Q: The target is a TfoX N-terminal domain-containing protein from Haloferax, possibly just one domain of it: MSNVRGPNGNDGVSEESRATVETLAAAVWREAASWPAVERTALFGCPSFRANGTLFAVVSEQGLSLTSLSAESRAAVAKRHRVLPFEANGRIVGSWATVDIEPSRITELSDALRASYETACGRKREQ

The starting binder is this nanobody: QVQLQESGGGLVQAGGSLRLSCTTSGFTGSRYSLSWFRQAPGEEREFVGAIQLSNGNTYYADSVKGRFTISRDNAKNTFYLQMNSLKTEDTAVYYCAAKEFDLRTQEATTYWGQGTQVTVSS

How does it sit?

A: Every structure and outcome here is a computed prediction, untested by experiment. Numbering is sequential along each chain and follows no antibody scheme.

The binder's S33 in CDR1 and A50 and Y59 in CDR2 gather around P36 in a target loop. From CDR3, K99 hydrogen-bonds to the nearby target backbone, while F101 and Q106 reach target W29. In the framework, F47 rests against target N52 and C121, D62 meets target G122, and E44 forms a salt bridge with target R125.

Q: What does the binder replacement Q52D do? This CDR2 glutamine grazes target S34, W35 and P36.

A: Predicted binding is about the same, so the starting design remains the incumbent, the best so far. The aspartate only brushes target W35. Small contact gains elsewhere bring no clear benefit.

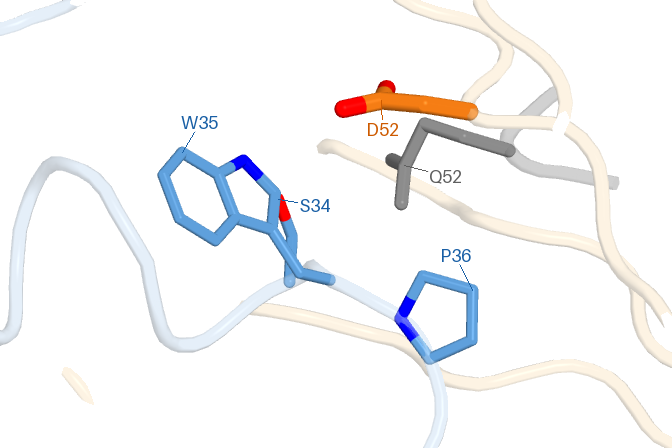
Q52D is shown near target S34, W35 and P36, with the old side chain gray, the new one orange and target residues blue. In every panel, a dashed line is a polar contact in that particular model; the text follows the consensus of the predictions, so the two can differ.

Q: And F101L, where the ring lies against target W29, A33 and S34?

A: There is little change in predicted binding, and the incumbent stays. Leucine keeps target A33 and S34 but loses W29, and binder R31 loses a hydrogen bond to target S34. The ring appears dispensable.

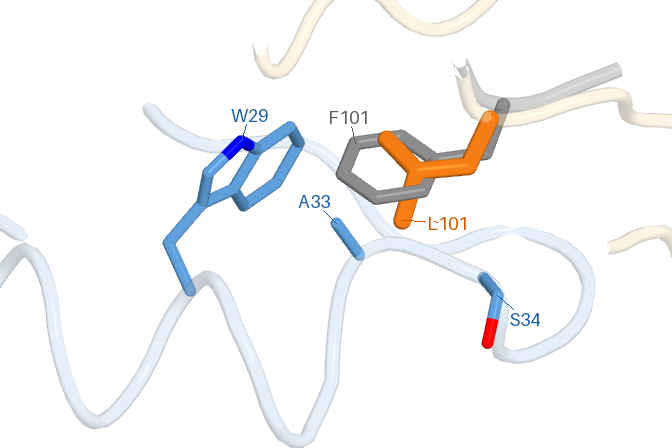
F101L is shown with target W29, A33 and S34.

Q: What about S33I+Y59N? Both old residues touch target P36, and the tyrosine also meets target Y117 and E118 and hydrogen-bonds to R114.

A: This design is predicted to bind far more weakly and is dropped. It has no reliable modelled placement. Crowding the proline or losing the tyrosine's broad surface could be responsible, but the two cannot be separated.

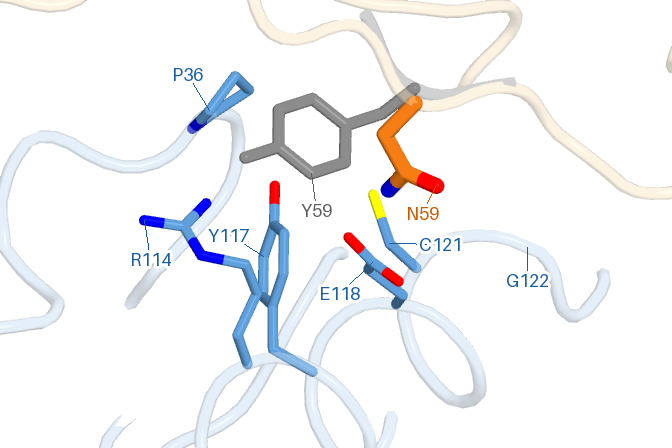
Y59N is overlaid on the incumbent's pose near target P36, R114, Y117 and E118.

Q: How does S35R fare? This CDR1 serine just reaches target P36.

A: Predicted binding is much weaker, so serine stays. The complex is too uncertain to read contacts from, though a long, charged side chain plausibly has no room beside the proline.

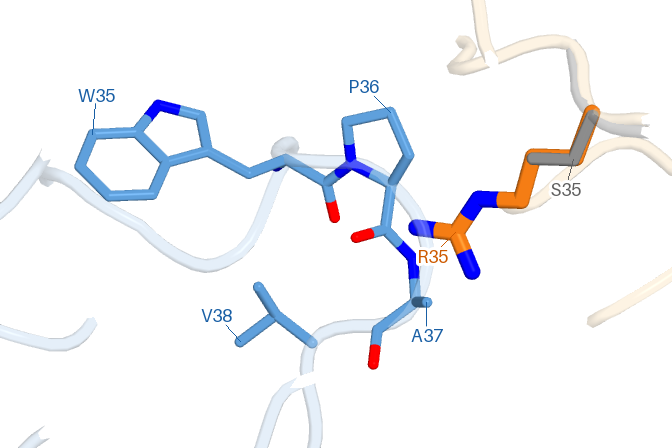
S35R is overlaid on the incumbent's pose beside target W35, P36, A37 and V38.

Q: What happens with N55Q+K99L? N55 in CDR2 grazes target R114, and K99 hydrogen-bonds to the backbone of target A33, W35 and V38.

A: The pair is set aside, with far weaker predicted binding and no dependable pose. Leucine's side chain cannot donate hydrogen bonds to backbone carbonyls, which makes K99L the likelier cause, although this design does not isolate it.

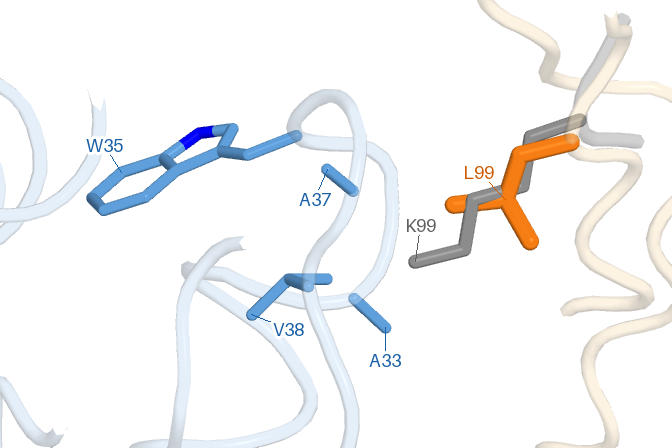
K99L is shown with target A33, W35, A37 and V38.

Q: And S33I+S35V, at the serines that respectively rest on and skim target P36?

A: Binding is predicted to be much weaker, and both serines stay. No trustworthy pose emerges. Two branched side chains may overfill the space around the proline, but neither can be blamed alone.

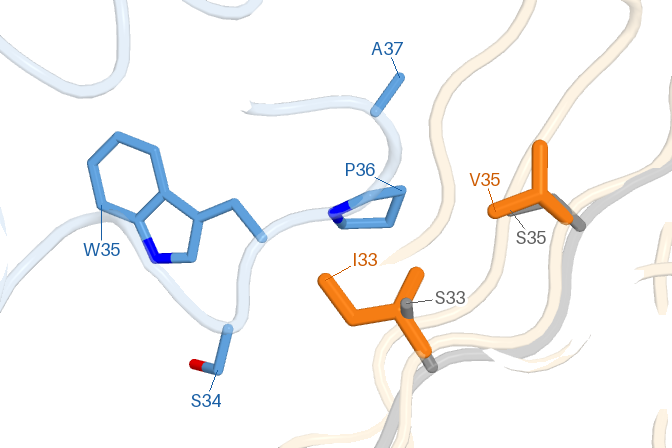
S33I+S35V is overlaid on the incumbent's pose near target S34, W35, P36 and A37.

Q: What about R31G in CDR1? The arginine hydrogen-bonds to target S34.

A: The design is predicted to bind far more weakly and is discarded. Its placement is unresolved. Glycine may cost both a side chain that reaches the target and some of the loop's rigidity.

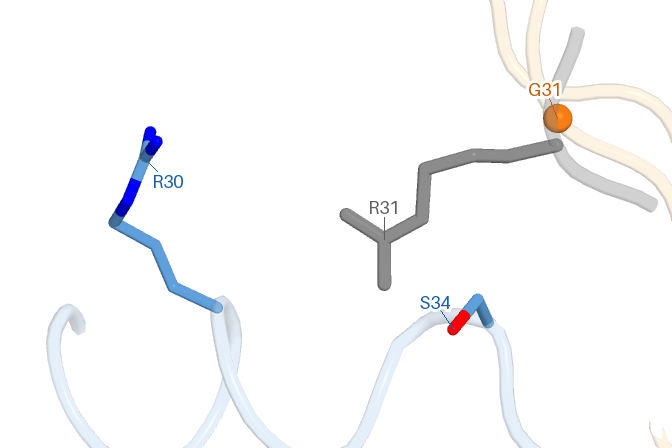
R31G is overlaid on the incumbent's pose beside target R30 and S34.

Q: How about S33F+Q106I? S33 sits against target P36, and Q106 makes a backbone hydrogen bond with target W29.

A: Predicted binding is far weaker, leaving the incumbent in place, and no contacts can be assigned. Every design that enlarges binder S33 fares badly, which suggests a tight space, but each also carries a second replacement.

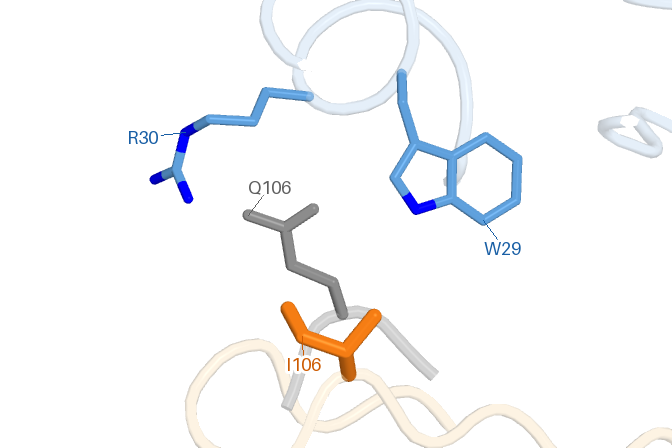
Q106I is overlaid on the incumbent's pose near target W29 and R30.

Q: What does Y59L do? This is the tyrosine that touches target P36, Y117 and E118 and hydrogen-bonds to R114.

A: This design is predicted to bind more tightly and becomes the incumbent. Leucine keeps target Y117 and E118 and adds C121, giving up P36 and the hydrogen bond. Binder F101 also gains contact with target R30. A compact nonpolar side chain seems to suit this face of the target helix.

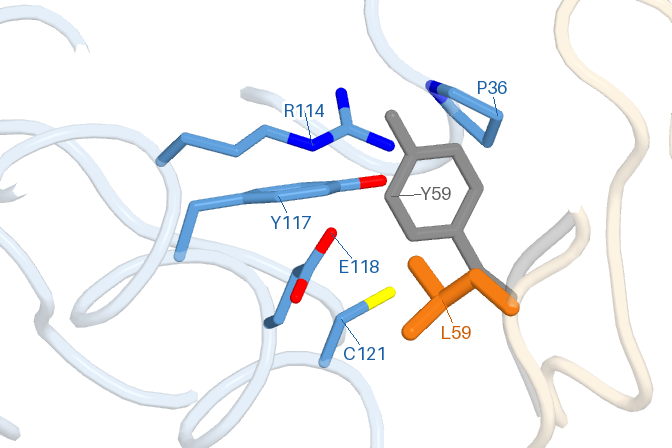
Y59L is shown with target P36, R114, Y117, E118 and C121.

Q: And Y32G on top of that? This CDR1 tyrosine has no consistent contact with the target.

A: Predicted binding is stronger, so Y32G is carried forward. Glycine merely skims target S34. Binder F47 gains a backbone hydrogen bond with target N52, while binder R31 loses one to the backbone of target R30 and binder F101 leaves target W29. These contacts do not readily explain the gain; the loop may simply settle more easily.

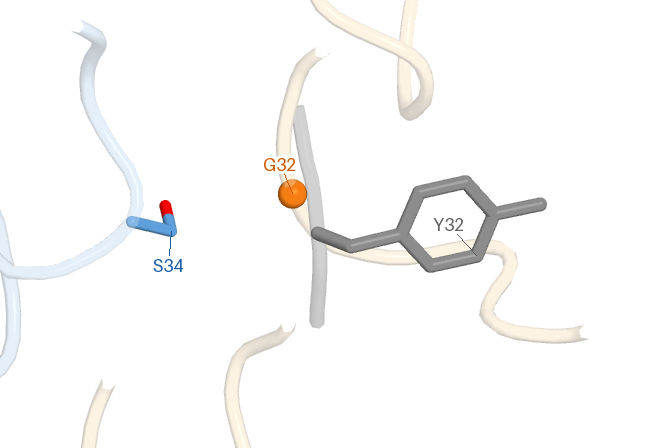
Y32G is shown beside target S34.

Q: What about Q52E+F101V? In the incumbent, Q52 brushes target S34, W35 and R114, and F101 lies against target A33 and S34.

A: The pair is predicted to bind more tightly, and both replacements join the incumbent. Glutamate rests on target P36 and forms a salt bridge with R114, while valine keeps the ring's two contacts. Binder E44 adds a backbone hydrogen bond with target Q127, and binder F47 reaches target A37. The salt bridge is a plausible reason, and the shorter aspartate makes none in the earlier design, but neither replacement is tested alone.

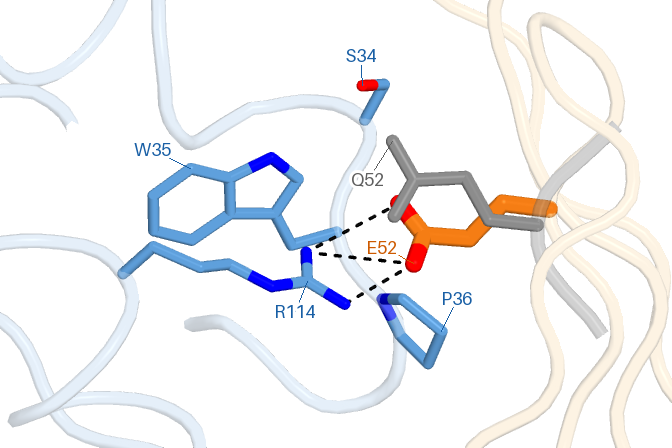
Q52E is shown with target S34, W35, P36 and R114.

Q: How does S35L fare? The serine still only grazes target P36.

A: Predicted binding is weaker, and the replacement is dropped. Leucine does press against the proline, but binder F37 loses target A37, and binder E43 and E44 lose target Q127. Extra bulk here may push the framework away, consistent with the results for arginine and for the pair containing valine.

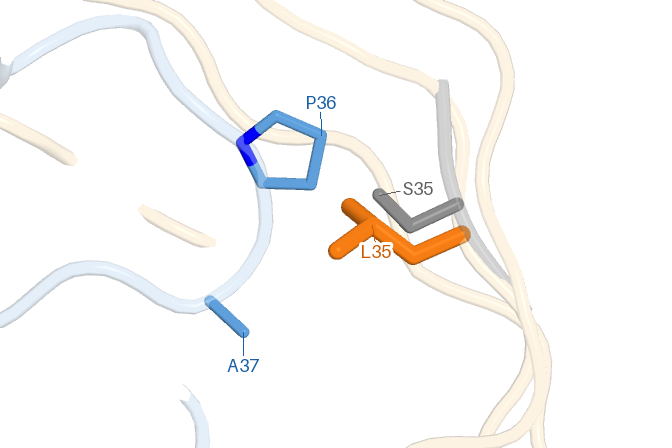
S35L is shown beside target P36 and A37.

Q: And L59I, where leucine touches target Y117, E118 and C121?

A: The prediction is essentially unchanged, so leucine stays. Isoleucine keeps all three and adds target P36, while binder E43 and E44 lose target Q127. Either aliphatic shape seems to fit.

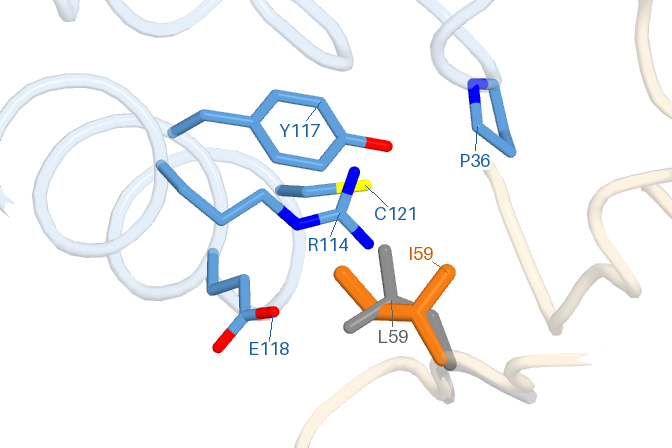
L59I is shown with target P36, R114, Y117, E118 and C121.

Q: What does R31K do? In the current incumbent, the arginine hydrogen-bonds to the backbone of target R30.

A: Predicted binding holds about level, and arginine is retained. Lysine lies against target S34 instead, and binder E44 loses its hydrogen bond with target Q127. Set beside the glycine result, this suggests that length or positive charge matters more than one particular bond.

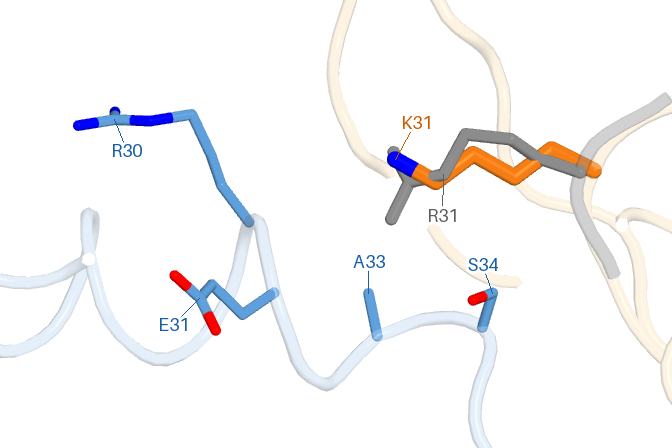
R31K is shown with target R30, E31, A33 and S34.

Q: What about K99V? The lysine hydrogen-bonds to the backbone of target A33, W35 and V38 and touches S34.

A: This design is predicted to bind far more weakly, so lysine stays. Valine makes only glancing contact with target A33, and the hydrogen bonds are gone. As a single replacement, it supports the inference from the pair containing K99L that the lysine's reach and ammonium group anchor this target loop.

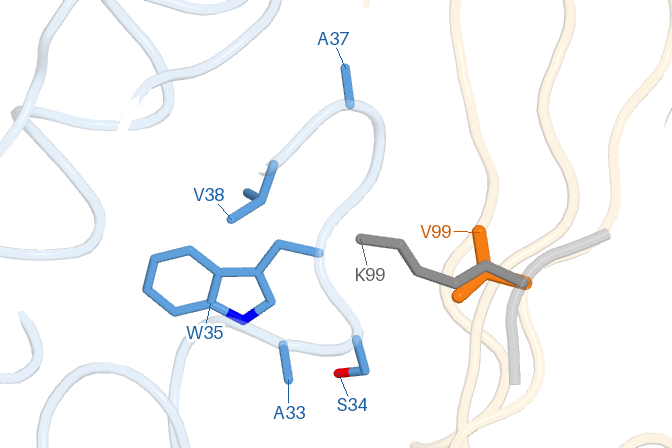
K99V is shown with target A33, S34, W35, A37 and V38.

Q: Which design is best overall?

A: It carries Y32G+Q52E+Y59L+F101V, has a confidently modelled interface, and is predicted to bind far more tightly than the start: QVQLQESGGGLVQAGGSLRLSCTTSGFTGSRGSLSWFRQAPGEEREFVGAIELSNGNTLYADSVKGRFTISRDNAKNTFYLQMNSLKTEDTAVYYCAAKEVDLRTQEATTYWGQGTQVTVSS

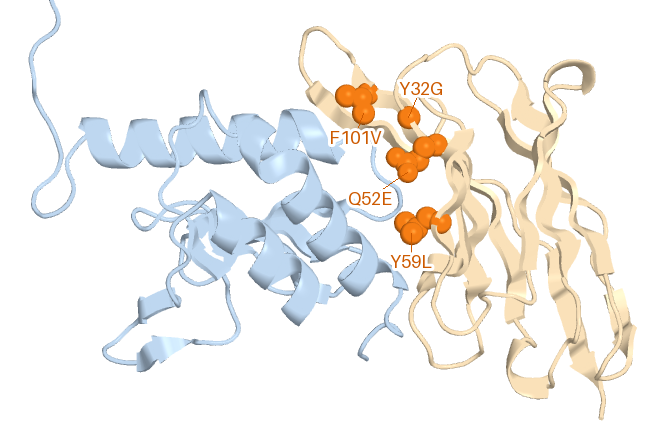
The whole final complex shows the target in pale blue and the binder in pale orange, with the side chains that differ from the start as orange spheres.

Q: What does this target want from a binder?

A: The predictions favor a close fit around the target loop containing P36, with lysine at binder position 99 bonding to its backbone and small residues at binder positions 33 and 35. Against the target helix, they favor leucine or isoleucine at binder position 59, and probably glutamate at 52 to pair with target R114.

Elsewhere in the binder, position 31 does well with arginine or lysine, 32 does better with glycine than tyrosine, and 101 needs no aromatic ring. Framework E44, F47 and D62 extend the modelled interface, though no replacement tests them.

The predictions argue against a nonpolar residue at binder position 99, glycine at 31, and added bulk at 35 and probably 33, even where that bulk creates a new contact.